Designing a minibinder against an MqsA family antitoxin

The binder covers a surface made of an exposed strand, a neighbouring helix and a loop near the start of the target's chain. The target is a type II toxin-antitoxin system MqsA family antitoxin from Methanothrix, possibly just one domain of it. All structures and binding outcomes here are computed, and none is measured.

Target sequence: MSSVAHDCCCKIGKMREGRHDFMARIEDEIIVIKDVTVLICDTCGEIEYTLEVSREIDRIRKEFLAGRLRARPLAAKEVVFKPQRADSIA

Starting binder, 92 residues: GAKEYVRARYDKKEKRIVLAKLSEGSGKPEQRYSLDLRKMKSKEELEEGIAWILKLFFRIKESRKVRKFLKEIREAMENMKEDVVEVEMEIN

A model of the two together, with the target as the first chain:
Amino acid sequence: MSSVAHDCCCKIGKMREGRHDFMARIEDEIIVIKDVTVLICDTCGEIEYTLEVSREIDRIRKEFLAGRLRARPLAAKEVVFKPQRADSIA
Amino acid sequence: GAKEYVRARYDKKEKRIVLAKLSEGSGKPEQRYSLDLRKMKSKEELEEGIAWILKLFFRIKESRKVRKFLKEIREAMENMKEDVVEVEMEIN
Repeated sequence: MSSVAHDCCCKIGKMREGRHDFMARIEDEIIVIKDVTVLICDTCGEIEYTLEVSREIDRIRKEFLAGRLRARPLAAKEVVFKPQRADSIA
Repeated sequence: GAKEYVRARYDKKEKRIVLAKLSEGSGKPEQRYSLDLRKMKSKEELEEGIAWILKLFFRIKESRKVRKFLKEIREAMENMKEDVVEVEMEIN
């Protein structure tokens, strides 16, 4: 399968087929869809999802919400931003 | 917060529209979604694809904003004087 190289919006590079993990928050969970076929600029690294790939991402999202998707659990931690008082040191 | 907006960039020579969500004052990449006009059977199918991306991935729920944006894209494409046109919509 060969891909046609389009110009990147950066006006310097070409968009080439590559792989990239798609991460999204779905309700109170995070899903990572690994190894998604994407277009990547060979100069600036910008990631672009075609409409066809976007439809597949949506199908996977729907299967996940319906409980029909087998997914490997990932370890993740959530930390709430709470800056420390800087004045207590000075 | 910073203002957020959506940019639609149409490249006439490549027959491709790229949609991106942007934050004012941030240069960090937003996810980009493209539509190839050569794979569309009609202008209606193209507009349905754009609306679908706006609603599903950019989470724009206001149908009036989506319809206005589509009209602006259509008018920009019809009135092009160069090979590229961009249209933007503020979303908050």

The binder's third strand pairs with the target's backbone at Y49 and L51, while its first helix lies against target L51, S54, R55, I57 and D58. Each mutant is made from, and compared with, the working design, meaning the best so far. Edits are always to the binder, and target residues are marked as such.

1. What do E14D and Y33L do together? Loop residue E14 touches target H6 and D7, hydrogen bonding to the latter's backbone, and Y33 on the third strand rests on target Y49. Prediction: The mutant is far inferior by the score and is dropped. No reliable bound arrangement emerges, so the fault could lie with the shorter acid, the missing ring or both.

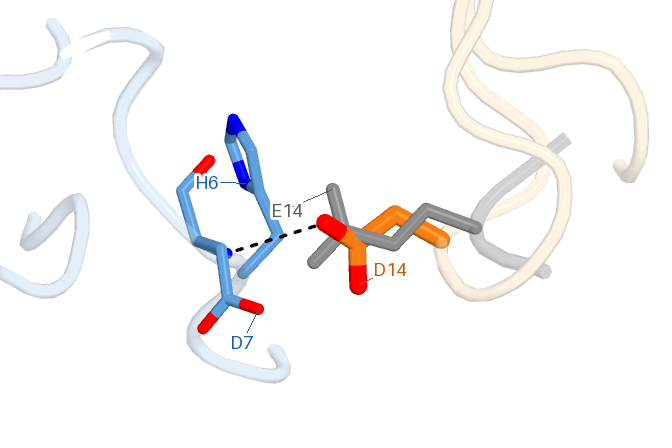
E14D beside target H6 and D7, with the old side chain gray, the new one orange and target residues blue. Each close-up shows one of several predicted models, with close polar atoms joined by dashes; the text counts only contacts that most of the models share.

2. How does W52E fare? W52, in the first helix, spreads across target L51, S54, R55 and D58. Prediction: The modelled interaction gets weaker, and W52 stays. Glutamate forms a salt bridge with target R55 but gives up the other contacts and sits near the like charge of target D58. An ion pair seems a poor trade for a broad ring here.

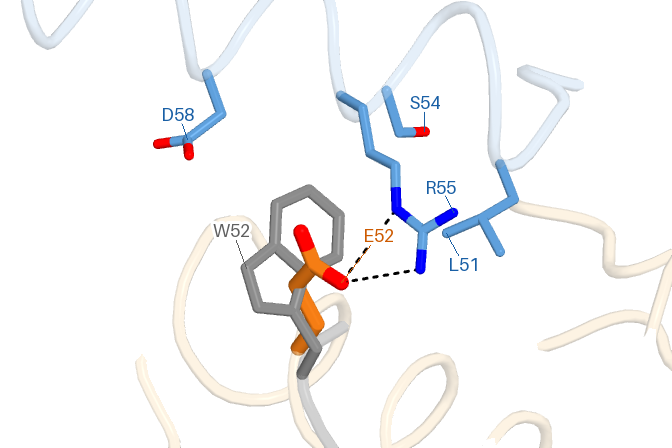
W52E with target L51, S54, R55 and D58.

3. What about W52L with F57T? Along that same helix, W52 covers target L51, S54, R55 and D58, and F57 meets target F22, S54 and I57. Prediction: The pair is expected to reduce affinity and is set aside. L52 reaches only target S54, and T57 makes no lasting contact. A new salt bridge from binder E45 to target R55 does not rescue it. Smaller side chains probably bury too little surface, though their effects cannot be separated.

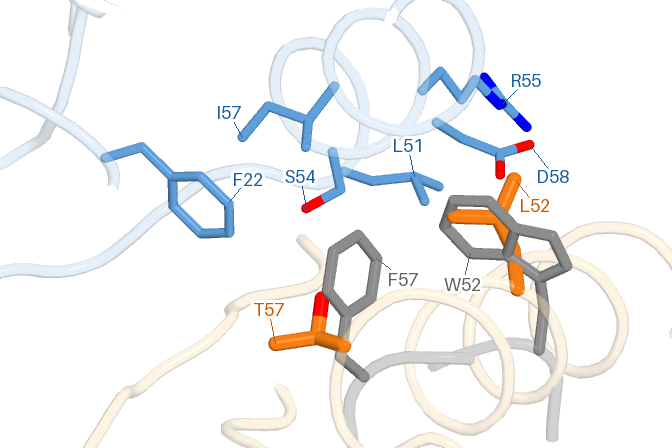
W52L and F57T with target F22, L51, S54, R55, I57 and D58.

4. What follows from Y33F with W52F? Y33 leans on target Y49, and W52 on the target helix from L51 to D58. Prediction: Predicted binding is stronger, and both edits enter the working design. F33 keeps target Y49 and adds target S54, while F52 retains tryptophan's partners. Binder S34 loses its hold on target E48, which binder V18 now touches. Less polar rings may fit more snugly, but neither edit can be credited alone.

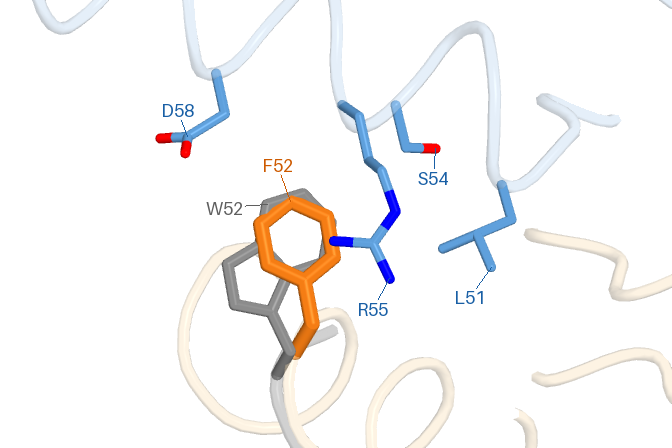
W52F with target L51, S54, R55 and D58.

5. What does R32Q change? R32, on the third strand, touches target E48, forms a salt bridge with target E46 and pairs with the backbone of target Y49. Prediction: The edit is predicted to be tolerated, with no gain, so R32 remains. Glutamine loses the salt bridge but keeps the other contacts, suggesting that this charge pair contributes little.

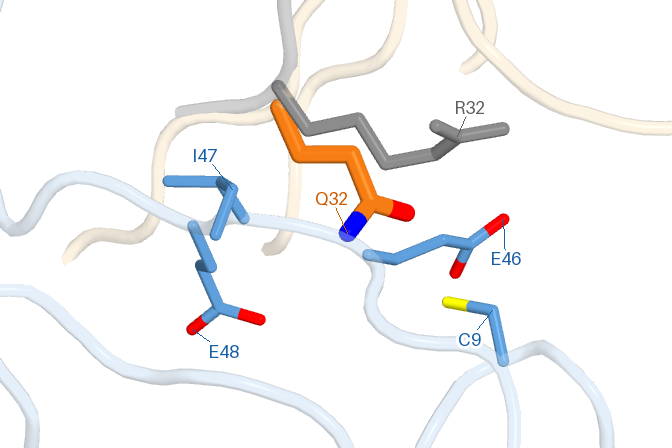
R32Q with target C9, E46, I47 and E48.

6. And R16M? From the second strand, R16 touches target H6, hydrogen bonds to the backbone of target D7 and forms a salt bridge with target E48. Prediction: The score is essentially level, and the working design stands. Methionine keeps only the contact with target H6, so arginine's polar links appear dispensable, perhaps because water competes for them.

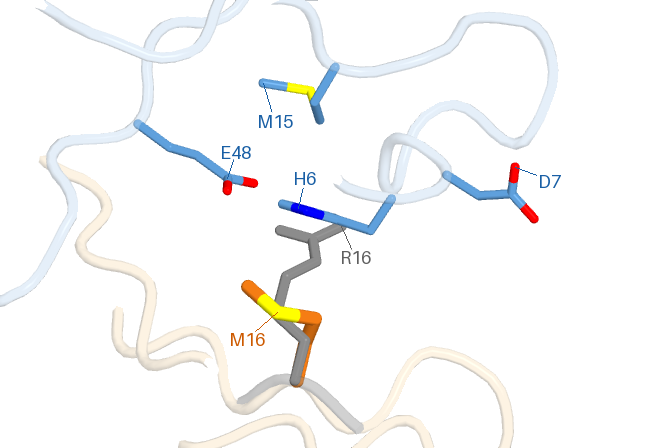
R16M with target H6, D7, M15 and E48.

7. Where does L56R lead? L56, in the first helix, now lies against target D58 and R61. Prediction: The edit is expected to enhance affinity and is carried forward. R56 forms a salt bridge with target D58, its backbone hydrogen bonds to target R61, and binder F57 gains contact with that arginine too. Giving the aspartate a charged partner plausibly outweighs repulsion from nearby target R61 and K62.

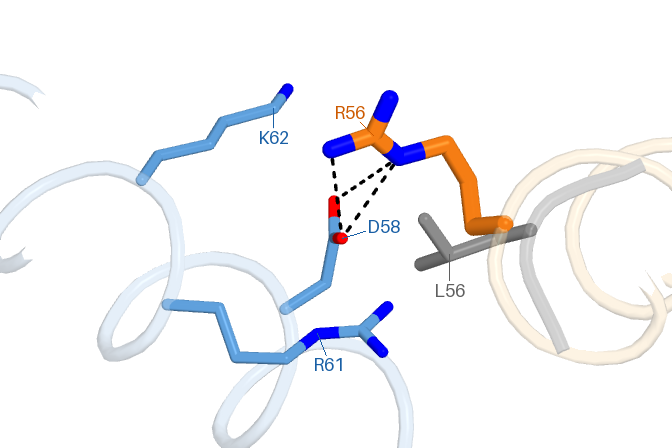
L56R with target D58, R61 and K62.

8. How do E14P and F57E perform? E14 touches target H6 and D7, now hydrogen bonding to the histidine, while F57 sits against target F22, S54, I57 and R61. Prediction: The combination is predicted to be damaging and is discarded. P14 touches only target H6. E57 gains a hydrogen bond to target S54 and a salt bridge with target R61, but abandons target F22 and I57. Lost hydrophobic packing is a likely cause, although proline may also disturb its loop.

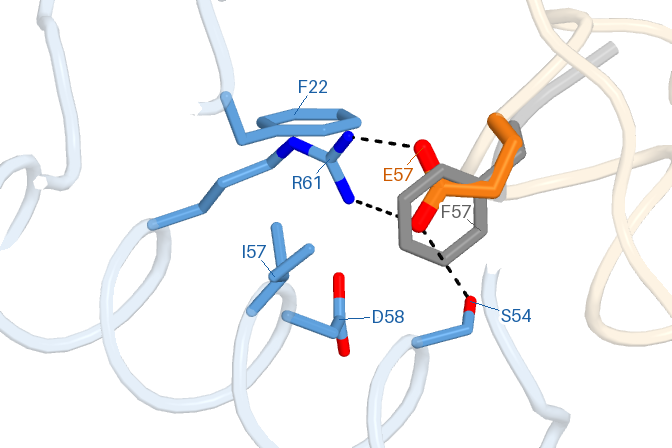
F57E with target F22, S54, I57, D58 and R61.

9. What comes of S34T with I53V? Strand residue S34 pairs with the backbone of target Y49 and L51, and helix residue I53 touches target L51. Prediction: The modelled interaction is about as strong as before, and neither edit is kept. T34 preserves the pairing and adds contact with target E48 and T50, while V53 only grazes target L51. A gain could be cancelling a loss, or both may be unimportant.

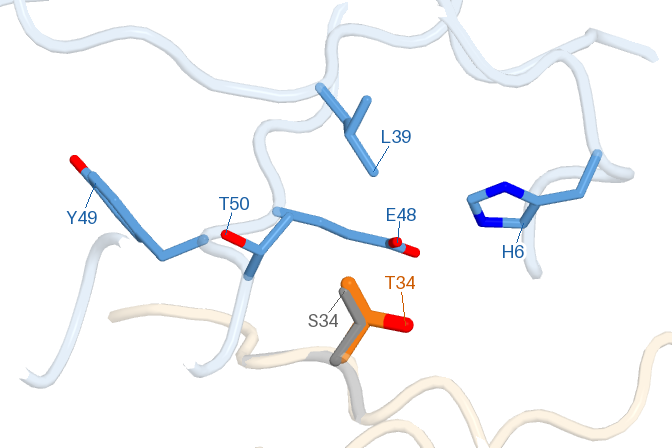
S34T with target H6, L39, E48, Y49 and T50.

10. What does S34T do alone? Serine again contributes backbone hydrogen bonds to target Y49 and L51. Prediction: The mutant is neither superior nor inferior by the score, so serine stays. Threonine makes the same added contacts, and binder R16 trades its links to target D7 and E48 for a hydrogen bond to target H6. Comparison with mutant 9 suggests that I53V costs little.

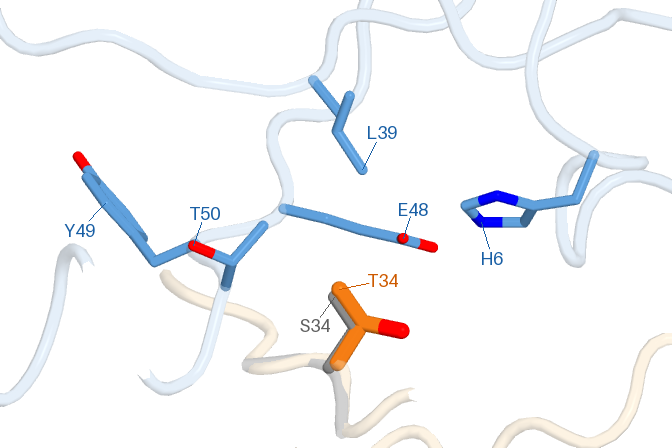
S34T with target H6, L39, E48, Y49 and T50.

11. Does E86I matter? E86, on the fourth strand, has no stable contact with the target. Prediction: Predicted binding is about the same, and the edit is left out. Isoleucine makes no contact either, which probably explains why removing the charge has so little effect.

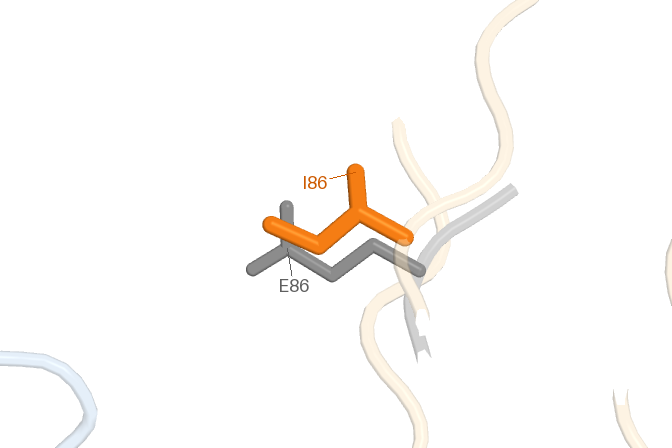
E86I, with no target residue near enough to show.

12. What happens with E72K? E72 sits in the second helix, clear of the target. Prediction: No real change in affinity is expected, and E72 is retained. Lysine also stays clear, so the charge reversal is presumably too remote to count.

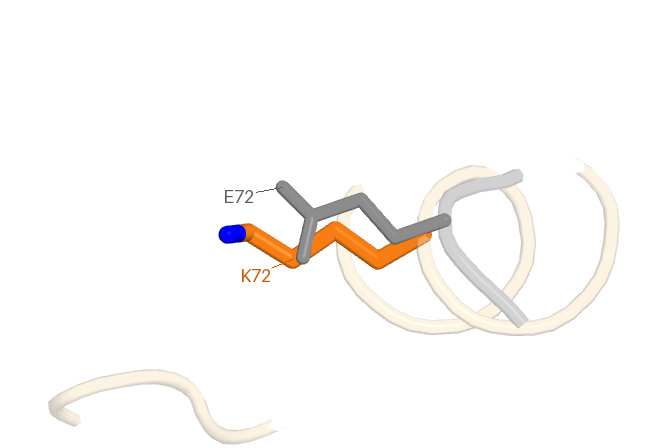
E72K, with no target residue within drawing range.

13. How about L35V? L35, on the third strand, rests on target L51. Prediction: The modelled interaction holds steady, and the working design keeps leucine. Valine still reaches target L51, so a shorter hydrophobic side chain seems sufficient.

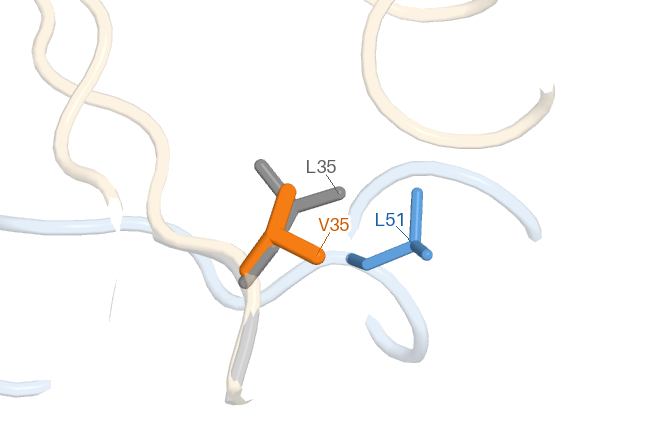
L35V beside target L51.

14. What is the effect of E48D? The binder's own E48, in its first helix, does not engage the target. Prediction: This mutant scores about level and is not adopted. Aspartate keeps the charge and likewise makes no contact, leaving the interface much as it was.

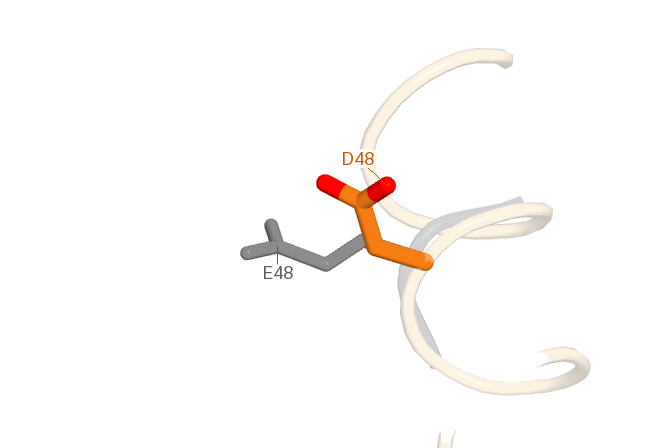
Binder edit E48D, with no target residue close enough to draw.

15. How does G49A turn out? G49, in the first helix, just brushes target L51 and R55. Prediction: The edit is predicted to be tolerated without benefit, and glycine remains. Alanine's methyl group settles against target L51. Alanine usually suits a helix better than glycine, but the added surface may be too small to register.

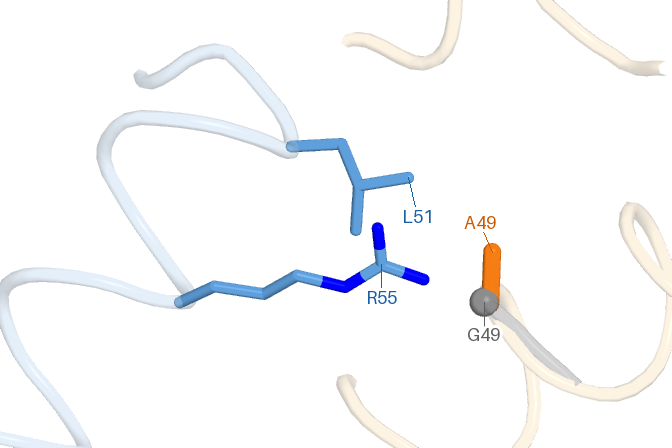
G49A with target L51 and R55.

16. What do K28R and S34T give together? Loop residue K28 touches target E46, and S34 pairs with the backbone of target Y49 and L51. Prediction: Affinity is expected to stay much the same, and neither edit is taken up. R28 forms a salt bridge with target E46, and T34 again touches target E48 and T50. As in mutant 5, charge pairing with target E46 appears to count for little.

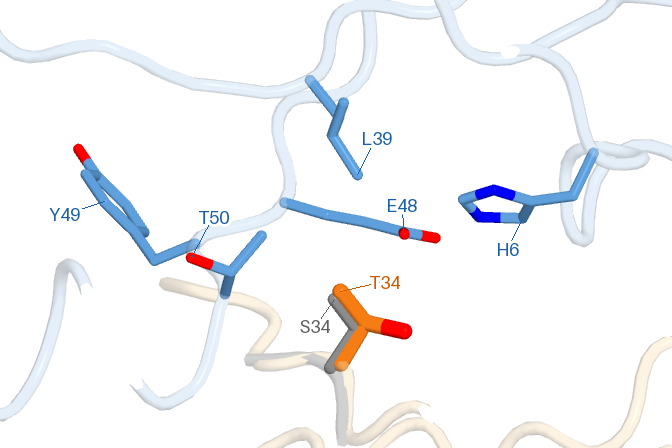
S34T with target H6, L39, E48, Y49 and T50.

17. What about K13R with L35F? K13 lies in a loop without a target partner, and L35 touches target L51. Prediction: The score barely moves, leaving the working design as it is. R13 finds no partner, and F35 stays on target L51. Taken with mutant 13, this suggests that position 35 accepts hydrophobic side chains of varied size.

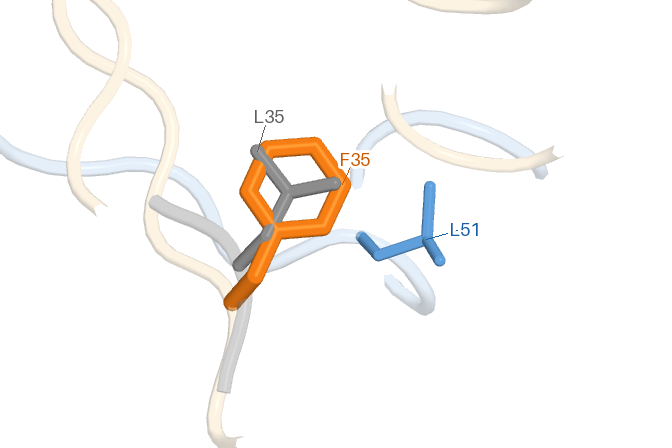
L35F beside target L51.

18. Does K41A make a difference? K41 is a loop residue with no persistent target contact. Prediction: Predicted binding is effectively unchanged, so lysine is kept. Alanine also stays off the target, and there was probably no interaction to lose.

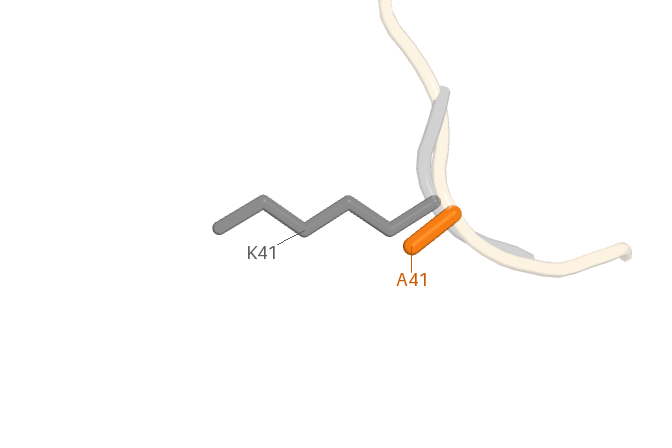
K41A, with no target residue nearby to show.

19. How does V84I fare? V84, on the fourth strand, lies outside the interface. Prediction: The modelled interaction is comparable, and the edit is passed over. Isoleucine, a similar strand-friendly residue, does not reach the target either, and the small contact shifts elsewhere have no evident cause.

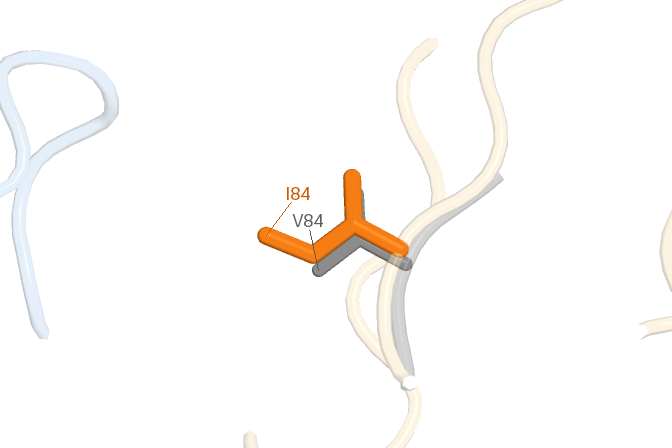
V84I, with no target residue close enough to appear.

The best design overall is mutant 7, carrying Y33F, W52F and L56R. It is far superior to the start by the score, and its interface is predicted with confidence.

Final binder: GAKEYVRARYDKKEKRIVLAKLSEGSGKPEQRFSLDLRKMKSKEELEEGIAFILKRFFRIKESRKVRKFLKEIREAMENMKEDVVEVEMEIN

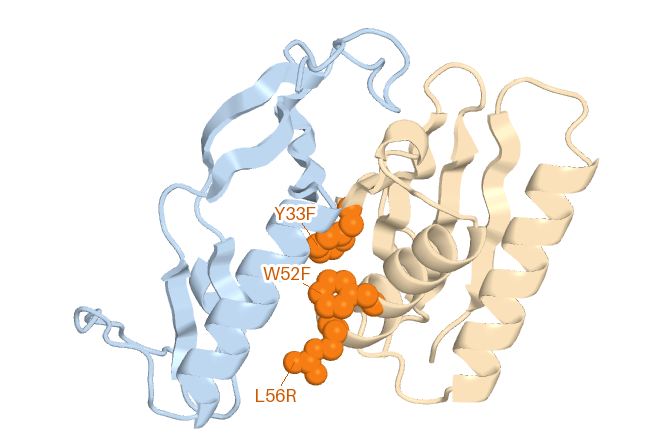
The whole final complex, with the target pale blue, the binder pale orange and side chains that differ from the start as orange spheres.

The predictions favor a binder that pairs its backbone with the target's strand through positions 32 and 34, and covers the target's helix with aromatic rings. They favor phenylalanine at binder 33, against target Y49 and S54, together with phenylalanine at 52, spanning target L51 to D58. A ring at 57, against target F22 and I57, also looks valuable, although it was only replaced alongside other edits. The clearest single-edit gain is arginine at 56, facing target D58.

Binder positions 35 and 53 accept the hydrophobic alternatives tried, while salt bridges to target E46 and E48 and edits away from the interface make little predicted difference. The predictions argue against exchanging the rings at 52 and 57 for smaller or acidic side chains, even when a salt bridge results, and against combining E14D with Y33L.